Nanobody variants against the flagellar brake protein YcgR

The target was the flagellar brake protein YcgR from Thauera aminoaromatica: MAELSTPSPASPAPLDGGRGDELEKFTLRGARQILQLLQDLITHRGLITAHTGGGHSFMTAVLKVDEERGRVVLDPSPDPQANRRALAAPRLTCVTQLDGIRIQFPLVGLGEGQDKGRPALFAPLPAEMLRLQRREFYRLQVPLAHELSCLLKAEDLARKPVEVSARVIDIGAGGVAVVVPTGAAEFVIGGTLPACRLALPDGEPIELDLEVRNLNRQTQRNGTEQLRVGLRFAALPRAADTRIQRYIFKTERALNAKARGGL

The starting nanobody, numbered sequentially along its chain, was: DVQLVESGGGLVQAGGSLRLSCAASGFTFSSVGMWWGRQAPGKGREWVSGISSGGGSEAYASSVKGRFTISRDNAKNTLYLQMNNLKPEDTALYYCAKQDYELGYESAWGQGTQVTVSS

Structure prediction before any mutation:
């Protein structure tokens, strides 16, 4: 019988131009590579967002890999409705990170059962896993005490310019991630924000152009919604690059010294 | 049950225009950004254009900028792509997609509408 021949739709963000499927070079299809990556997720206790469709998702983890039966064992949700949706879904799209690298894979044929007397979800090993190394650079997690901010020059609903002061949560040689209140401005993937200003602790703010690369919504504990905006440096002057790299280096050394100073 | 249904494709001569529509249901359309993509024969999937949830910001691939215009009507749950000055290289299956704020990019799309540009 012909298998459902369409894999999960290519879910990763569209890329400007290019020949063939840009994601193919990040796709693992070898059984050994897949097993090793799943084992790495188990070892690092990686939390996985499993998307069931219709805007629904739940948090899970790979508990183990059963190589003999060719199956993965997943942690069920504490919410019974999430488990019912997962079991009813034709596939799950699982998304997680490992060492800052985005991991995505489909699971089909999800079933319910027990593992050593505990409830568990089971699925055949995925036929492919996406290991999306889109970040070519290390990203420093910005200490809260530094209060790094980026003044974004964006647009509102009426297409009018608005300035949004956004807290920088990570920074690397290629870009930053910031957080803003949901609705602070109209952001779109691929949109360019010209003449933004990145405030580093030393010196004048850096003027730079940013491109929106990803958008994630988060609900804070107080119920406030915020938007995490992933931004790429579109054209970074060499002097600005030097200042950013120096900030990252100094901050990382200071953090590492604190971690080791108690030896 | 997210559903996206594209229409408005067809055969057109180079230099001509088409307007694509995408009817959306099964989610709060006004709360999510929307995208157009395409897949040409012998090529991978290509992002074409995106629009913010309220319509205040638009973005375009360099290959279509100045020729294509994305828009949305949140009252009608409909996304549009106005395609002007069409070229043979615009020949592709065009599909719409919705932003997924858990994944950070799109997660659902329609079956597409064929656009064929004759030279």
């Amino acid at each position: 019988m012909a298998e459902l021949s369409t894999p999960s739709p290519a879910s990763p963000a569209p890329l400007d131009g290019g020949r063939g499927d840009e994601l193919e070079k990040f796709t693992l299809r070898g059984a050994r590579q897949i097993l090793q990556l799943l084992q790495d997720l188990i070892t690092h206790r990686g939390l996985i967002t499993a998307h069931t469709g219709g805007g629904h998702s739940f948090m899970t983890a790979v508990l183990k890999v059963d190589e003999e039966r060719g199956r993965v064992v997943l942690d069920p949700s504490p919410d019974p409705q999430a488990n019912r949706r997962a079991l009813a879904a034709p596939r799950l799209t699982c998304v997680t990170q490992l060492d800052g690298i985005r991991i995505q894979f489909p699971l089909v044929g999800l079933g319910e059962g027990q593992d050593k007397g505990r409830p568990a979800l089971f699925a055949p090993l995925p036929a492919e896993m996406l290991r999306l190394q889109r970040r070519e650079f290390y990203r420093l997690q910005v200490p809260l005490a530094h209060e790094l901010s980026c003044l974004l020059k964006a647009e509102d609903l009426a297409r009018k310019p608005v300035e949004v002061s956004a807290r920088v949560i990570d920074i690397g040689a290629g870009g930053v991630a910031v957080v803003v209140p949901t609705g602070a401005a109209e952001f779109v993937i691929g949109g360019t924000l010209p003449a933004c200003r990145l405030a580093l602790p030393d010196g004048e703010p850096i003027e730079l152009d940013l491109e929106v690369r990803n958008l994630n919504r988060q609900t804070q504990r107080n119920g406030t919604e915020q938007l995490r905006v992933g931004l790429r440096f579109a054209a970074l002057p060499r002097a600005a690059d030097t200042r950013i790299q120096r900030y990252i280096f100094k901050t990382e050394r200071a953090l590492n010294a604190k971690a080791r100073g108690g030896l | 049950d997210v559903q996206l249904v594209e229409s408005g494709g067809g055969l057109v001569q180079a230099g001509g225009s088409l307007r694509l529509s995408c009817a959306a249901s099964g989610f709060t359309f006004s709360s999510v950004g929307m995208w157009w993509g395409r897949q040409a024969p012998g090529k991978g999937r290509e992002w074409v254009s995106g629009i913010s949830s309220g319509g205040g910001s638009e973005a375009y691939a360099s290959s279509v900028k100045g020729r294509f215009t994305i828009s949305r009507d949140n009252a009608k749950n409909t996304l549009y792509l106005q395609m002007n000055n069409l070229k043979p290289e615009d020949t592709a299956l065009y599909y719409c997609a919705k932003q997924d704020y858990e994944l950070g990019y799109e997660s659902a799309w329609g079956q597409g509408t064929q656009v064929t540009v004759s030279s």

All structures and outcomes were computed, and none was measured by experiment.

The first step was A59R in the binder's CDR2, where alanine lay against target Gly190. With A59R, the predicted association deteriorated sharply, and the starting design remained the baseline. No reliable binding pose emerged, possibly because such a close approach to the target backbone left no room for a long, charged side chain.

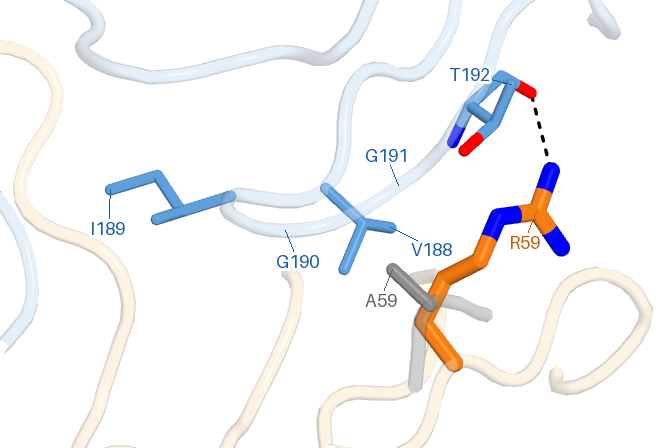
A59R near target Ile189, Gly190 and Gly191, with the old side chain in gray, the new one in orange and target residues in blue. These views use one predicted model apiece and draw its polar contacts as dashes; the description keeps to bonds found in a majority of the models.

The second step, W35Y, replaced a binder tryptophan that rested on target Ile189. Predicted binding after this mutation improved, and the variant became the baseline. In a shifted pose, Tyr35 touched target Val188 and Ile189 and hydrogen-bonded to the latter's backbone. Tyrosine probably suited this loop by pairing a ring for its nonpolar side chains with a hydroxyl for its backbone.

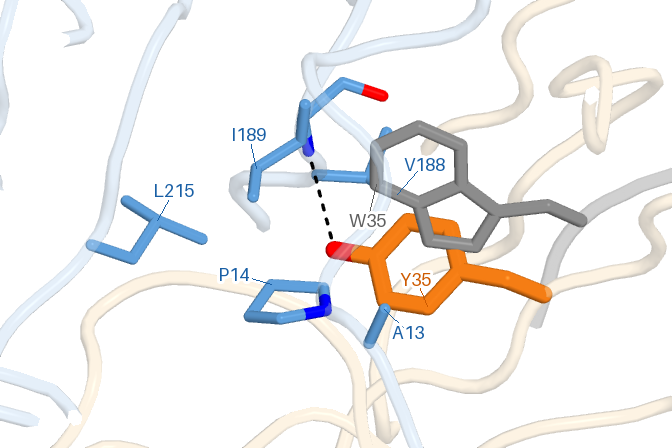
W35Y beside target Val188, Ile189 and Leu215.

The third step combined L103R and A108R in CDR3. Leu103 had contacted target His51 and Val95, while Ala108 had no steady partner. Modelled binding by this variant resembled that of the baseline, and neither mutation was kept. Arg103 only grazed target Ser11 and Asn216, and Arg108 found no lasting contact. As the pose moved, framework Arg45 and Trp47 gained hydrogen bonds to the target's N-terminal stretch, perhaps offsetting the lost packing.

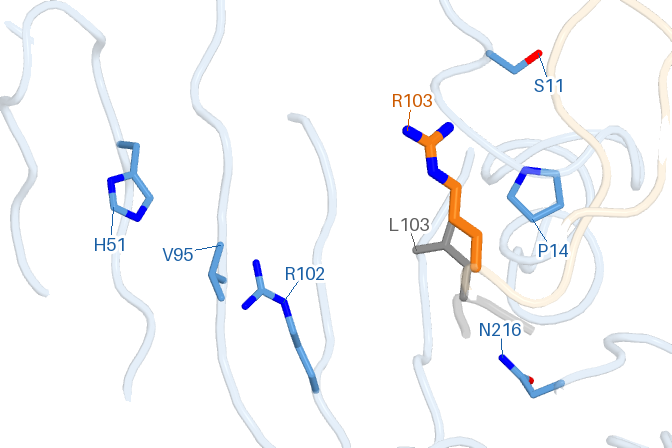
L103R among target Ser11, His51, Val95 and Asn216.

The fourth step, L103N, changed only the leucine that met target His51 and Val95. Relative to the baseline, it greatly lowered predicted affinity and was dropped. The binder could not be placed with confidence. A short polar amide may have been unable to replace leucine's nonpolar surface.

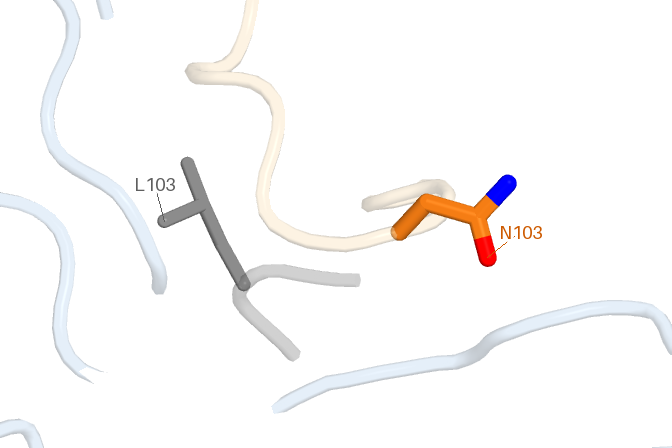
L103N, with the previous binder overlaid on the new pose.

The fifth step was Q99R, at a CDR3 glutamine that lay against target Leu215 and hydrogen-bonded to its backbone. With Q99R, the computed association weakened severely, so glutamine stayed. No dependable pose was found. Arginine's extra length and charge may have fitted poorly where a neutral amide had met the target strand.

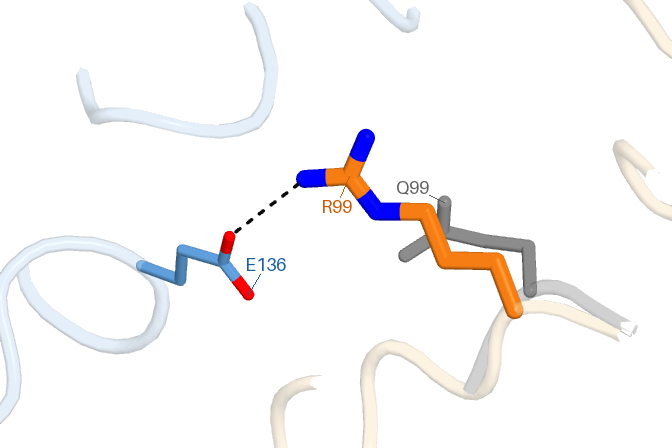
Q99R and target Glu136, with the previous binder overlaid on the new pose.

The sixth step joined G56Y and S57Y in CDR2 with Y105D in CDR3. Gly56 had bonded through its backbone to target Glu186, Ser57 had touched the same residue, and Tyr105 had contacted target Asp16, Arg102 and Asn214. Predicted binding after these mutations was much reduced, and all were discarded. The pose was uncertain. Crowding around target Glu186 and loss of the CDR3 ring were both plausible causes, but could not be separated.

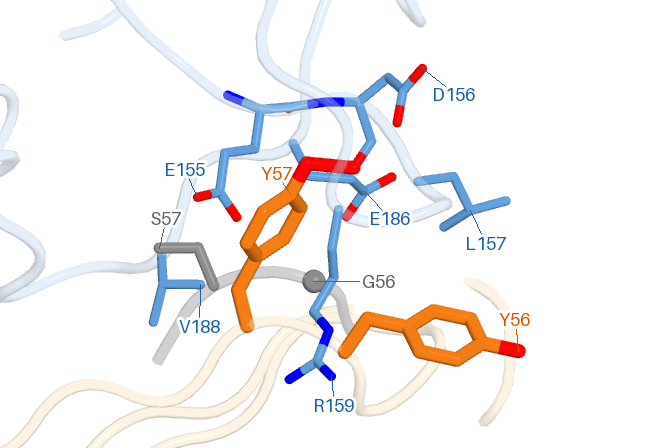
G56Y and S57Y near target Leu157, Arg159 and Glu186.

The seventh step comprised G56Q, L103T and A108W. In the baseline, Gly56 bonded to target Glu186, Leu103 met target His51 and Val95, and Ala108 lacked a stable contact. Modelled binding by the variant trailed that of the baseline, which was retained. Gln56 reached target Leu157 and Arg159, Thr103 bonded to target Arg19, and Trp108 brushed target Gly18. The altered pose cost CDR2 several existing contacts and put framework Glu46 near the like-charged target Asp21, which may have outweighed the gains.

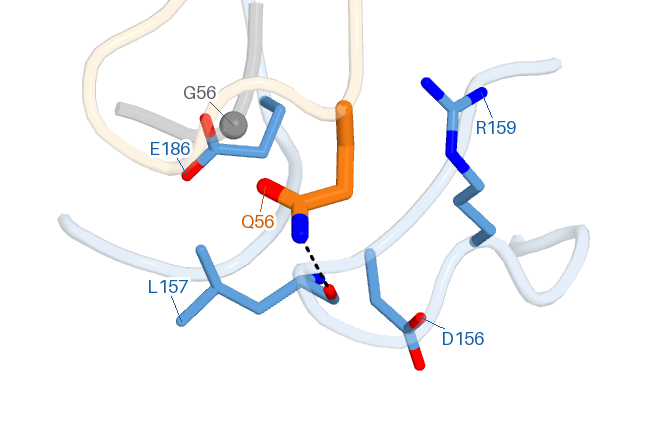
G56Q beside target Leu157, Arg159 and Glu186.

The eighth step introduced V32Y and G33A in CDR1 and A108Y in CDR3, all at positions without steady target contacts. Together they raised predicted affinity over the baseline and were carried forward. The pose shifted, with Tyr32 lightly touching target Arg217, Ala33 grazing target Phe187 and Val188, and Tyr108 still lacking a regular partner. These faint contacts did not explain the gain, and no single mutation could be credited.

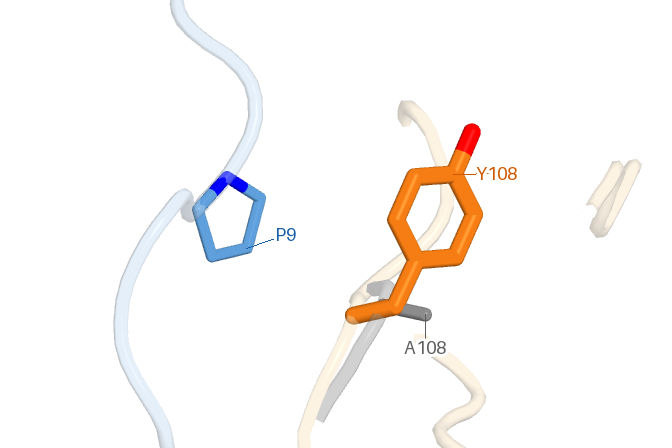
A108Y and target Pro9, with the previous binder overlaid on the new pose.

The ninth step, E106W, replaced a CDR3 glutamate that only skimmed target Ala13, Pro14 and Ile189. With E106W, the predicted association seemed to hold, and the baseline was unchanged. Tryptophan packed against all three residues in a shifted pose, and the framework gained contacts near the target's N-terminus. Added contact alone was apparently not enough.

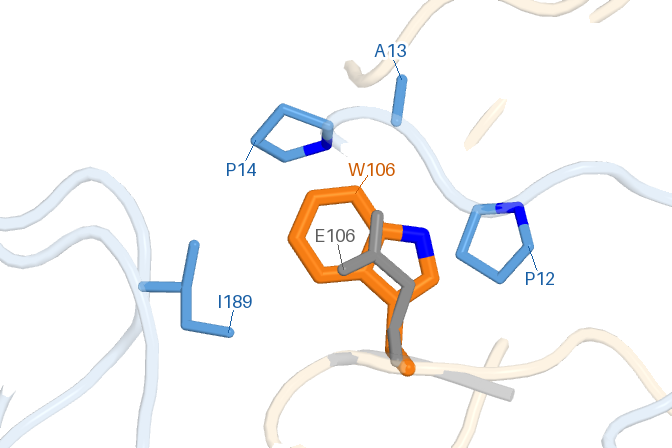
E106W near target Ala13, Pro14 and Ile189, with the previous binder overlaid on the new pose.

The tenth step was G50I, at a CDR2 glycine in marginal contact with target Val188. Computed binding after G50I fell steeply, and the mutation was rejected. The complex had no trustworthy pose. A branched side chain may have crowded the interface or disturbed the base of CDR2.

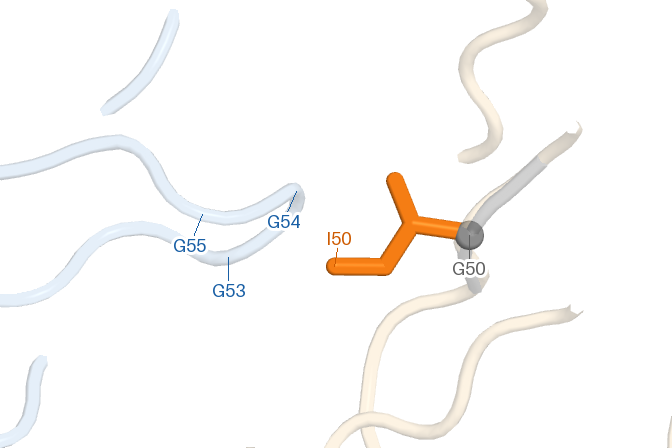
G50I and target Gly53, Gly54 and Gly55, with the previous binder overlaid on the new pose.

The eleventh step, E106Y, returned to the binder glutamate loosely touching target Ala13, Pro14 and Ile189. Predicted binding by this variant surpassed that of the baseline, and the mutation was kept. Tyr106 packed against target Gly17 and Ile189 and hydrogen-bonded to the Gly17 backbone. Since tryptophan had added packing without benefit, that bond or the smaller ring's fit probably made the difference.

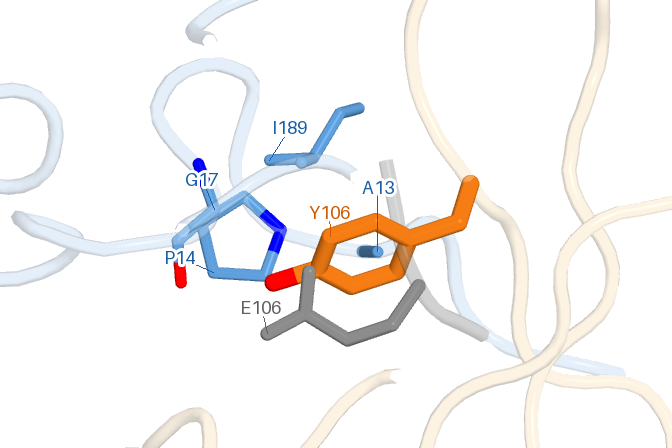
E106Y among target Ala13, Pro14, Gly17 and Ile189.

The twelfth step was Y105I, at a CDR3 tyrosine that now lay against target Leu15 and Asn214. Against the baseline, it lowered expected affinity and was set aside. Ile105 contacted target Leu15, Asp16 and Gly17 but not Asn214, and binder Tyr101 lost its backbone hydrogen bond to target Asn216. The ring may have helped hold CDR3 along that strand.

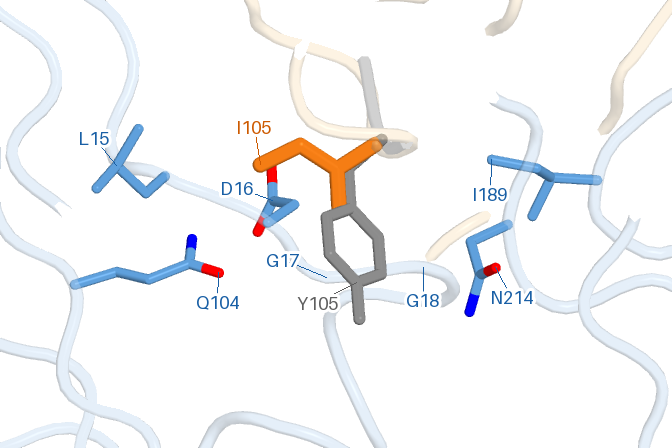
Y105I near target Leu15, Asp16, Gly17 and Asn214.

The thirteenth step, Q99Y, replaced the binder glutamine bonded to the backbone of target Leu215. With Q99Y, the modelled association deteriorated greatly, and the baseline stood. Tyr99 kept that bond and added packing on target Ile189, but the binder moved, losing contacts from Ser31, Trp47 and Gly55 to target Arg217, Gly190 and Glu186, respectively. As with arginine, the side chain was probably too large.

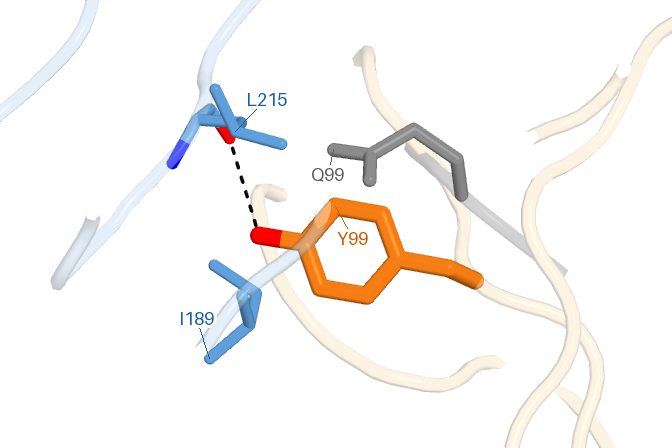
Q99Y beside target Ile189 and Leu215.

The fourteenth step was G56R, at the CDR2 glycine whose backbone bonded to target Glu186. Predicted binding after G56R was reduced, so glycine was retained. Arg56 preserved the bond and packed against Glu186, but the pose shifted and binder Gly55 and Glu58 lost contacts with target Arg159. Every variant replacing Gly56 fared worse, suggesting that this turn depended on glycine's small size or flexibility.

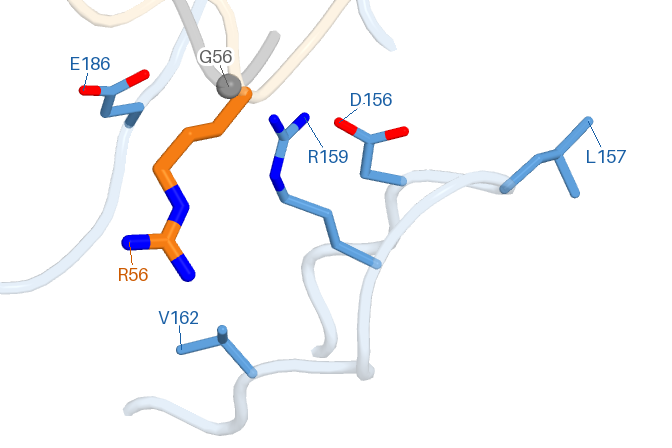
G56R near target Leu157, Arg159 and Glu186.

The best design came from the eleventh step, carried V32Y, G33A, W35Y, E106Y and A108Y, and was predicted to bind far better than the start, with a confidently modelled interface. Its sequence was: DVQLVESGGGLVQAGGSLRLSCAASGFTFSSYAMYWGRQAPGKGREWVSGISSGGGSEAYASSVKGRFTISRDNAKNTLYLQMNNLKPEDTALYYCAKQDYELGYYSYWGQGTQVTVSS

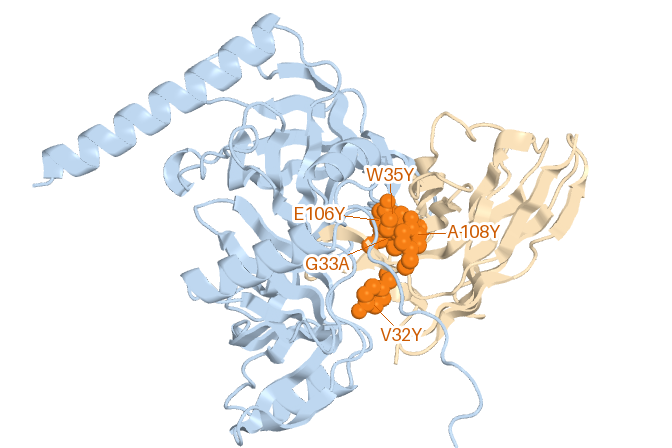
The final complex, with the target in pale blue, the binder in pale orange and the mutated side chains as orange spheres.

Overall, the predictions favored a binder that held two parts of YcgR. Along the target strand from Asn214 to Arg217, binder Tyr101 and Gly104 paired backbone to backbone, supported by a neutral amide at position 99 and an aromatic ring at 105, with leucine preferred over asparagine at 103. At the target loop from Glu186 to Gly190, a CDR2 rich in glycine and serine surrounded Glu186, while binder tyrosines at 35 and 106 each combined packing on Ile189 with a hydrogen bond to target backbone. The predictions argued against larger side chains at binder positions 50, 56, 59 and 99, and against trading these anchoring contacts for new ones near the target's N-terminus.